Biochemist: The target is a diguanylate cyclase from Actinomycetota: MSEWSDGLTGLDTAPFFREHITSLVSRRSAQFQPILYGVSEVVGFQKLVDERSLSFGDALLVSISHQAQLLVRSGDRVGRLGRDHFGYALLAASQVEASACEERLRASLTHHVFDSEEFELLFAFTWIGDSARKLAEIEYDVDVALSLQHITSD

The starting minibinder is: SGGRMRRMKAAIGRRNHRLIRRHPRYARHLRQINELMSQHVENQVANTREEHGEDNREAFRRLFERLDREFERWFAEIRRLPRLAA

The two are predicted to dock like this:
Amino acid sequence: MSEWSDGLTGLDTAPFFREHITSLVSRRSAQFQPILYGVSEVVGFQKLVDERSLSFGDALLVSISHQAQLLVRSGDRVGRLGRDHFGYALLAASQVEASACEERLRASLTHHVFDSEEFELLFAFTWIGDSARKLAEIEYDVDVALSLQHITSD
Amino acid sequence: SGGRMRRMKAAIGRRNHRLIRRHPRYARHLRQINELMSQHVENQVANTREEHGEDNREAFRRLFERLDREFERWFAEIRRLPRLAA
Repeated sequence: MSEWSDGLTGLDTAPFFREHITSLVSRRSAQFQPILYGVSEVVGFQKLVDERSLSFGDALLVSISHQAQLLVRSGDRVGRLGRDHFGYALLAASQVEASACEERLRASLTHHVFDSEEFELLFAFTWIGDSARKLAEIEYDVDVALSLQHITSD
Repeated sequence: SGGRMRRMKAAIGRRNHRLIRRHPRYARHLRQINELMSQHVENQVANTREEHGEDNREAFRRLFERLDREFERWFAEIRRLPRLAA
């Protein structure tokens, strides 16, 4: 298993994904690059695994990761941040571009089709347009926002 | 700074516990939010210690005032969620 690539999905591992973002947006970065940072999570993933199987859950995650990789461009990264958690780091020079990137991801992935069934993903995004926030603060804000989406979506 | 961190984490926990009592069906997600907030306090204290030193009272005062405002904002948002406002 590579320490850079997730063994199931082939996406960036959480540590590698985080290092990439740090290199672009931290105050210590030699060259700041604005990005749209986002996370997603599969609605009801534990229930799905309990009712179907671990293998079905794994296949769903692989299917989602393949779709996500089709939606990103050169320089963009997708990572697996947890079991059913995905991270997105998309180059976006402005808030307008970031909003367009967000819409592209949401349009394709919010209702993901796998095995003739539809599965819902929840998202939280923020545009990182400067180095004022440390990465940990950005991650915290987005993770709380994502957790709140679970409450509102049920 | 260590004492104030502990008091802030405890206050967050008490507020979260009240929400869980009122809305037990969302307990898992509310506990997750509490864990994120608690870790955030720890991370912010550690970052402030690294940047400004352990004895910089003004830096820690500003930190905890900022954190208080951030958490008040989050709990206000949580209370406004339709599923939790009922």

All structures and binding outcomes here are predictions from modelled interfaces, not measurements.

The first candidate changes the binder's leucine 36 to valine. What happens?

Structural biologist: Leu36 in helix 2 rests against the target's Asp143 and Val144. With valine, the design is predicted to bind far worse, so leucine stays. No reliable pose emerges, but the shorter, branched side chain may fail to reach that surface.

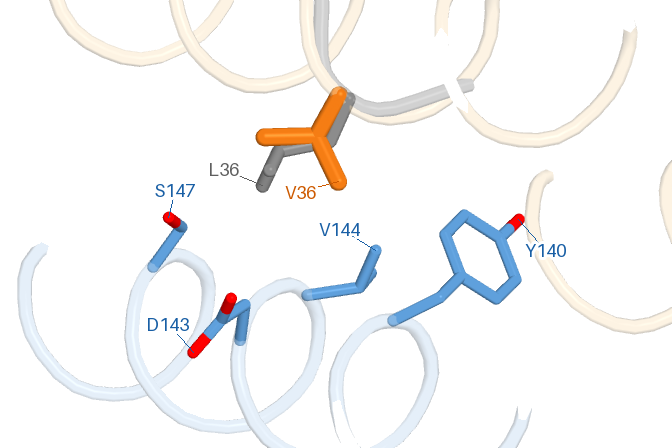
Leucine 36 (gray) to valine (orange), overlaid on the earlier pose, with target Tyr140, Asp143, Val144 and Ser147 in blue. Here and below, any dashes link polar atoms that lie close in one sampled model; the text goes by what most predictions agree on, which may be fewer bonds.

Biochemist: What about proline 82 to leucine?

Structural biologist: Pro82 in helix 3 has no consistent contact with the target. This candidate is predicted to bind better and becomes the running best. Leu82 meets target Ile151, though some contacts disappear, including binder Glu51's salt bridge to target Lys134. Added nonpolar contact may help, as may removing proline from a helix.

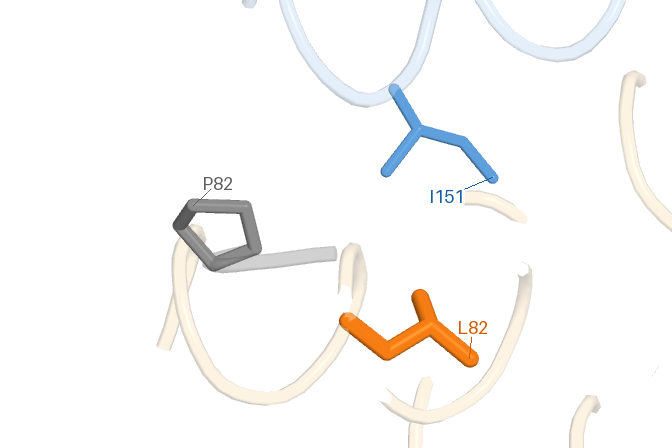
Proline 82 to leucine beside target Ile151, with the earlier binder overlaid on the new pose.

Biochemist: And glutamine 32 to arginine?

Structural biologist: Gln32 in helix 2 only grazes target Ser147. Predicted binding is far better, and arginine is carried forward. Arg32 lightly brushes target Asp143 and Ser147, while binder Tyr26 and His29 gain hydrogen bonds to the target's Ile151 backbone and Asp154, respectively. Attraction to the acidic Asp143 is plausible, although such light contact hardly explains so large a gain.

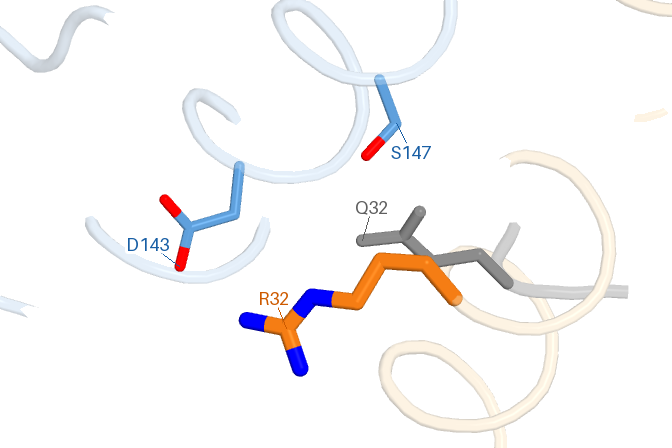
Glutamine 32 to arginine, with target Asp143 and Ser147.

Biochemist: How does asparagine 47 to leucine fare?

Structural biologist: Asn47 in helix 2 lies against target Lys134. The candidate is predicted to bind worse and is set aside. Leu47 scarcely reaches the lysine, and binder Met37 loses contact with target Tyr140. A polar amide probably suits this charged neighbour better than a hydrocarbon does.

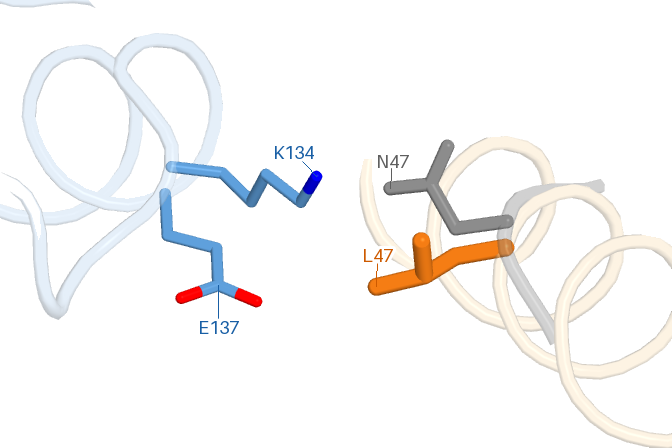
Asparagine 47 to leucine, with target Lys134 and Glu137.

Biochemist: What does changing leucine 36 to glutamate do?

Structural biologist: In the running best, Leu36 touches target Tyr140, Asp143 and Val144. The prediction is for far worse binding, so leucine remains. The binder shifts, leaving Glu36 in faint contact with target Gln149 and Thr152. A negative charge is probably unwelcome beside Asp143 and the nonpolar Val144.

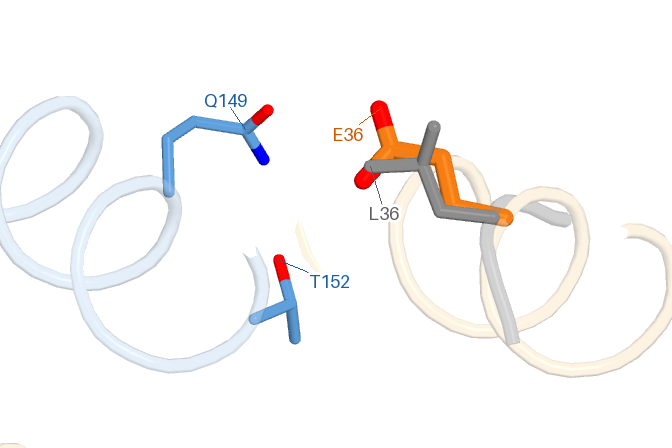
Leucine 36 to glutamate near target Gln149 and Thr152, with the earlier binder overlaid on the new pose.

Biochemist: And tyrosine 26 to glutamine?

Structural biologist: Tyr26, in a loop, leans on target Ile151 and hydrogen bonds to its backbone. The glutamine version is predicted to bind better, making it the running best. Gln26 keeps the packing without the hydrogen bond. Binder Leu81 and Ala85 now reach Ile151 too, and binder Glu70 hydrogen bonds to target Tyr140. Removing the bulky ring may let helix 3 settle closer.

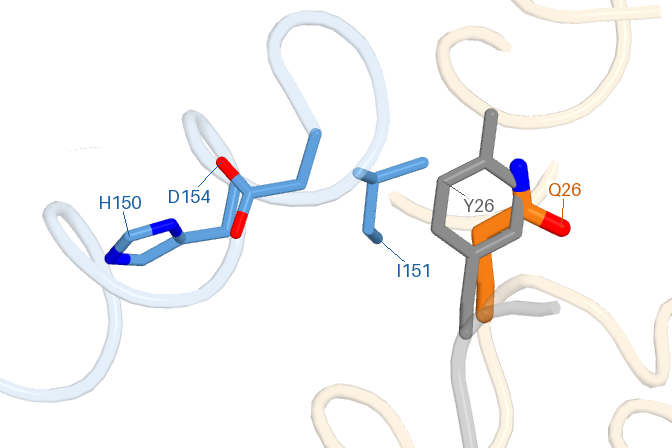
Tyrosine 26 to glutamine, with target His150, Ile151 and Asp154.

Biochemist: What comes of leucine 82 to tyrosine?

Structural biologist: Leu82 sits against target Ile151. With tyrosine, the design is predicted to bind worse, and leucine is kept. Tyr82 still touches Ile151, but binder Leu81 and Ala85 no longer do, and Glu70 loses its hydrogen bond. The larger ring may crowd its neighbours away.

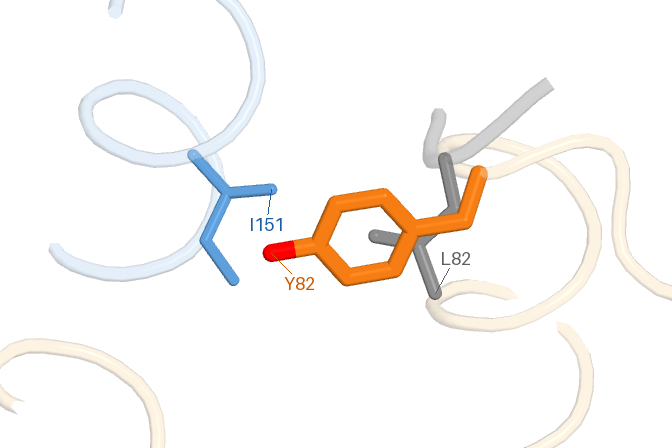
Leucine 82 to tyrosine, with target Ile151.

Biochemist: How about alanine 85 to tryptophan?

Structural biologist: Ala85, at the end of helix 3, contacts target Ile151 and Thr152. Binding is predicted to be worse, so alanine stays. Trp85 retains only Thr152, and binder Leu81 loses Ile151, although Gln26 gains a hydrogen bond to that residue's backbone. Bulk here seems to disturb the helix's fit.

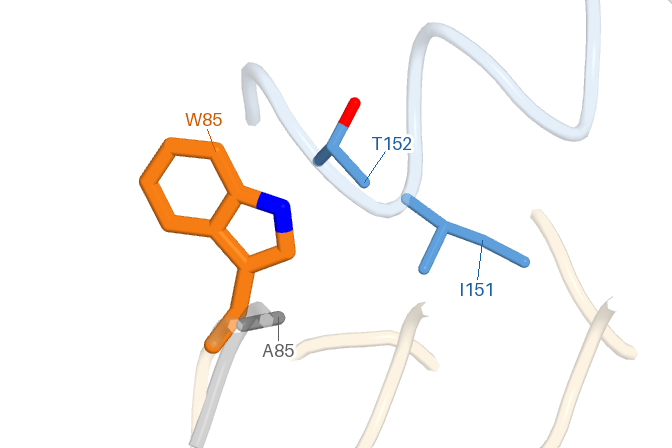
Alanine 85 to tryptophan, with target Ile151 and Thr152.

Biochemist: What happens with histidine 29 to aspartate?

Structural biologist: His29 in helix 2 touches target His150 and Asp154, hydrogen bonding to the latter. This candidate is predicted to bind worse and is dropped. Asp29 keeps only His150, and a salt bridge that the running best makes between binder Arg32 and target Asp143 is lost. Repulsion from Asp154 is a likely contributor.

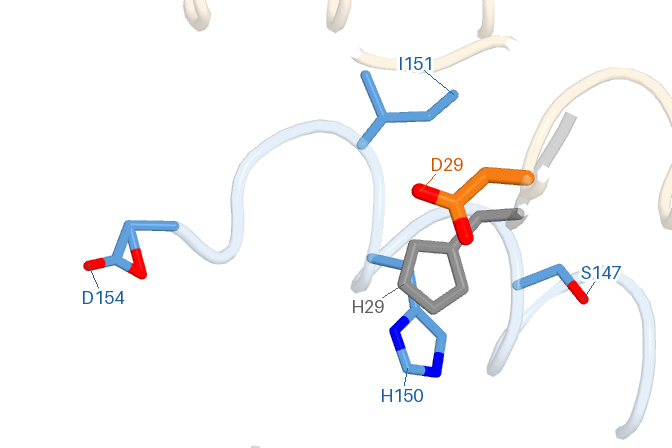
Histidine 29 to aspartate, with target Ser147, His150, Ile151 and Asp154.

Biochemist: And glutamate 77 to methionine?

Structural biologist: Glu77 in helix 3 just skims target Leu148. Predicted binding is about the same, so the running best stands. Met77 makes equally faint contact, and binder Glu70 loses its hydrogen bond to target Tyr140. The position is probably too peripheral for a nonpolar side chain to help.

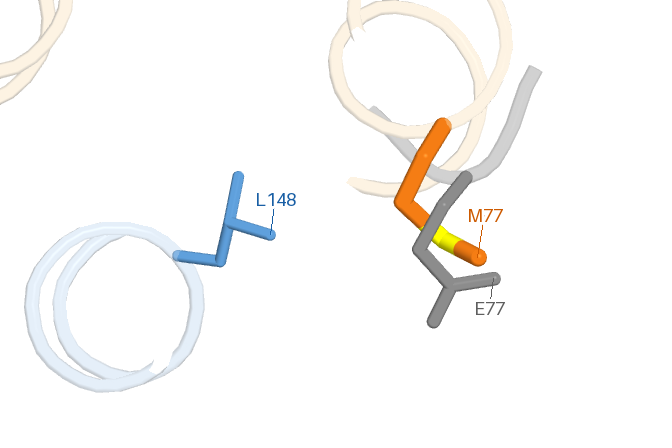
Glutamate 77 to methionine, with target Leu148.

Biochemist: What about tryptophan 74 to leucine?

Structural biologist: Trp74 in helix 3 covers target Val144 and Leu148 and hydrogen bonds to Tyr140. The design with leucine is predicted to bind better and takes over as the running best. Leu74 keeps both nonpolar contacts, while hydrogen bonds from binder positions 47, 70 and 74 vanish. A smaller side chain may fit more comfortably, but the contacts alone don't explain the gain.

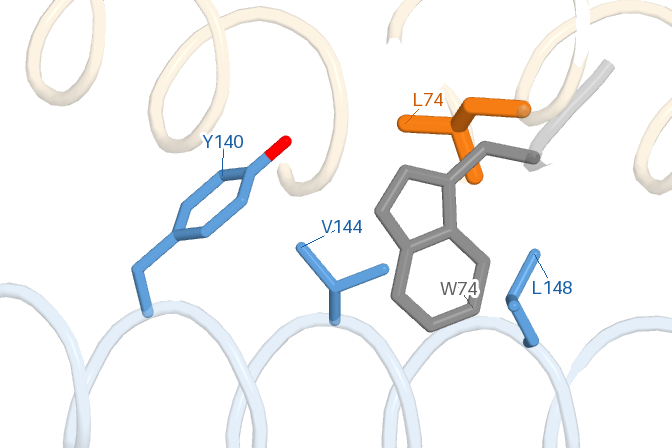
Tryptophan 74 to leucine, with target Tyr140, Val144 and Leu148.

Biochemist: How does isoleucine 78 to threonine compare?

Structural biologist: Ile78 in helix 3 now only brushes target Leu148 and Ile151. The two versions are predicted to bind about equally, and isoleucine remains. Thr78 brushes the same pair, while binder Ile33 gains contact with Leu148. Position 78 seems to contribute little in this design.

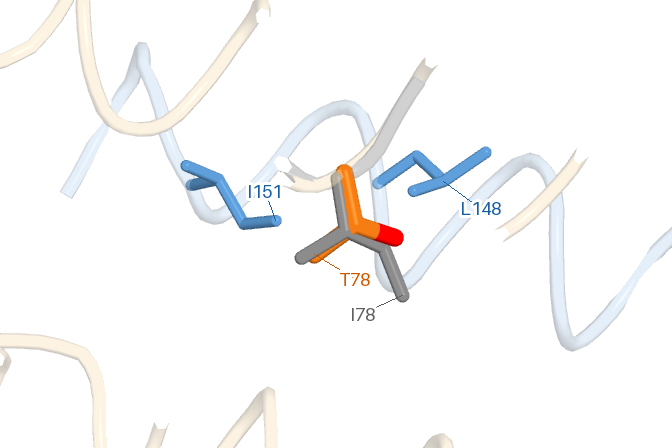
Isoleucine 78 to threonine, with target Leu148 and Ile151.

Biochemist: And glutamate 77 to asparagine?

Structural biologist: Glu77 still has only glancing contact with target Leu148. Predicted binding is essentially unchanged, so glutamate stays. Asn77 grazes the same residue. Together with methionine, this suggests a position fairly indifferent to charge or polarity.

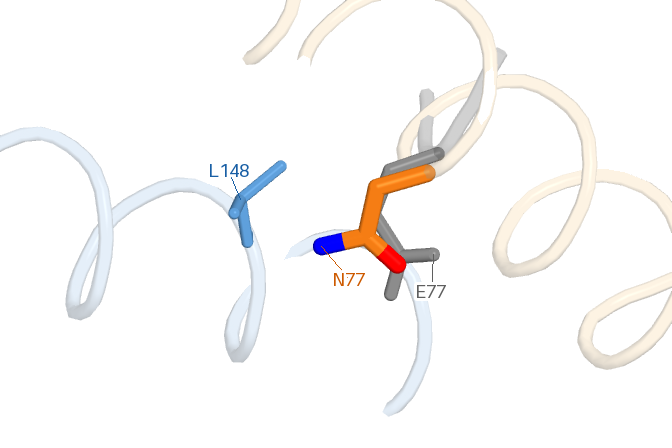
Glutamate 77 to asparagine, with target Leu148.

Biochemist: What does leucine 81 to arginine do?

Structural biologist: Leu81 in helix 3 nestles against target Leu148, Ile151 and Thr152. The candidate is predicted to bind about as well, and leucine is retained. Arg81 keeps those contacts and adds hydrogen bonds to Thr152 and the Leu148 backbone, but binder Ala85 loses its packing. The gains and losses may cancel.

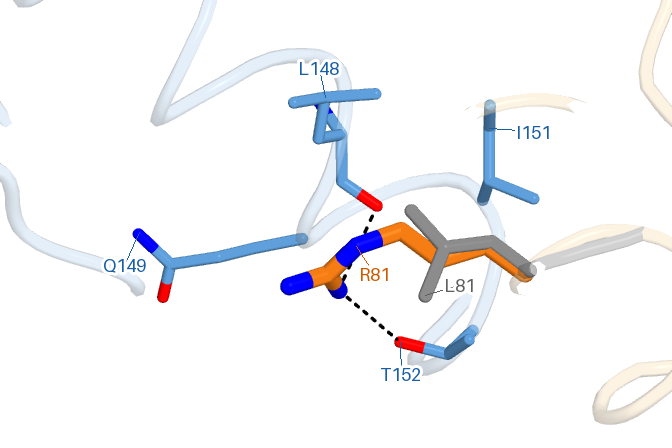
Leucine 81 to arginine, with target Leu148, Gln149, Ile151 and Thr152.

Biochemist: How about leucine 36 to glutamine?

Structural biologist: Leu36 lies across target Tyr140, Asp143 and Val144. Worse binding is predicted, so the change is not kept. Gln36 touches the same residues and adds hydrogen bonds to target Ser147 and the Asp143 backbone, but binder Arg32 loses its salt bridge. Taken with valine and glutamate, this suggests that the site favors both leucine's reach and its nonpolar character.

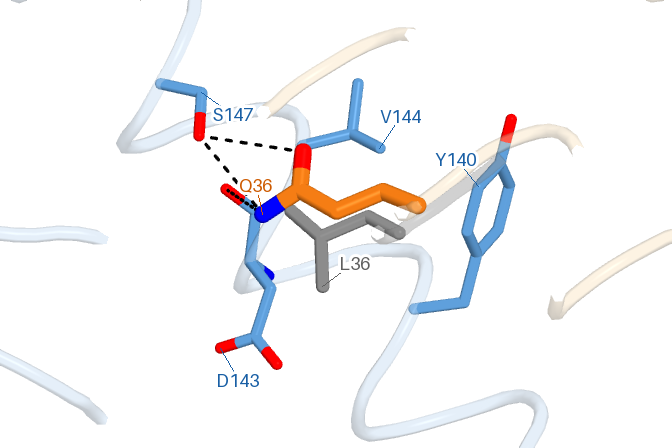
Leucine 36 to glutamine, with target Tyr140, Asp143, Val144 and Ser147.

Biochemist: And isoleucine 33 to leucine?

Structural biologist: Ile33 in helix 2 rests on target Ser147. The design is predicted to bind much the same, leaving the running best in place. Leu33 also reaches target Val144 and Leu148, perhaps adding little because other binder residues already cover them.

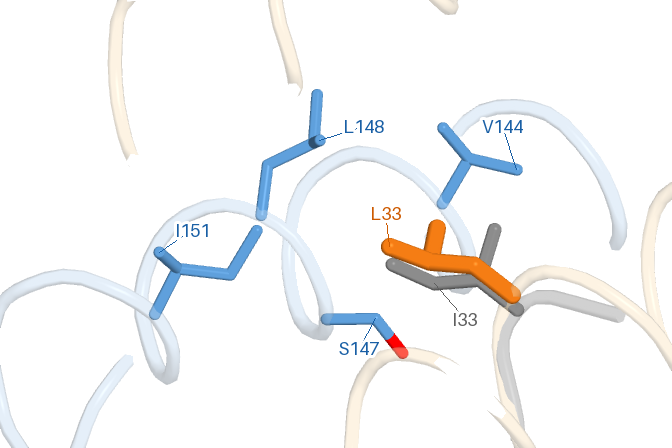
Isoleucine 33 to leucine, with target Val144, Ser147, Leu148 and Ile151.

Biochemist: Which design is best overall?

Structural biologist: The one combining proline 82 to leucine, glutamine 32 to arginine, tyrosine 26 to glutamine and tryptophan 74 to leucine. It is predicted to bind far better than the start, with a confidently modelled interface.

Its sequence is: SGGRMRRMKAAIGRRNHRLIRRHPRQARHLRRINELMSQHVENQVANTREEHGEDNREAFRRLFERLDREFERLFAEIRRLLRLAA

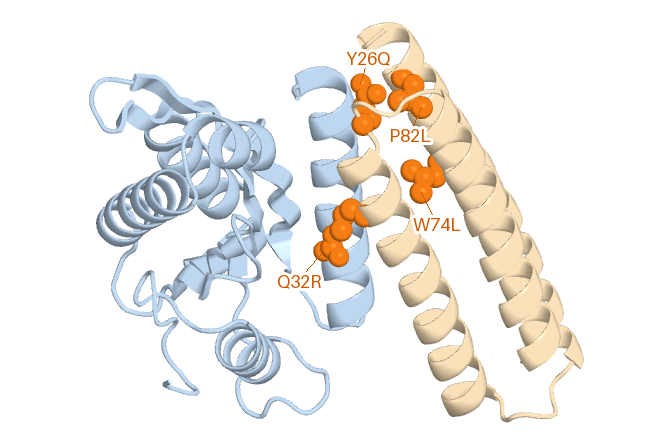
The final complex, with the target pale blue, the binder pale orange and side chains that differ from the start as orange spheres.

Biochemist: So what does this target want from a binder?

Structural biologist: The predictions favor medium-sized nonpolar side chains along the target's helical strip of Tyr140, Val144, Leu148 and Ile151. Leucines at binder positions 36, 74, 81 and 82 supply them, with small Ala85 alongside. Position 36 is especially demanding, whereas 81 also accepts arginine.

Around that strip, they favor polar binder residues: Arg32 opposite target Asp143, His29 by target Asp154, Asn47 by target Lys134, and glutamine over tyrosine at 26. Binder His40 and Gln44 also meet target Tyr140 and Glu137, respectively, but go untested. Binder positions 33, 77 and 78 tolerate the changes tried.

The predictions argue against shortening position 36 or making it polar, placing acids at 29 or 36, using leucine at 47, and adding large aromatic rings at 82 or 85. Extra hydrogen bonds alone do not reliably improve predicted binding.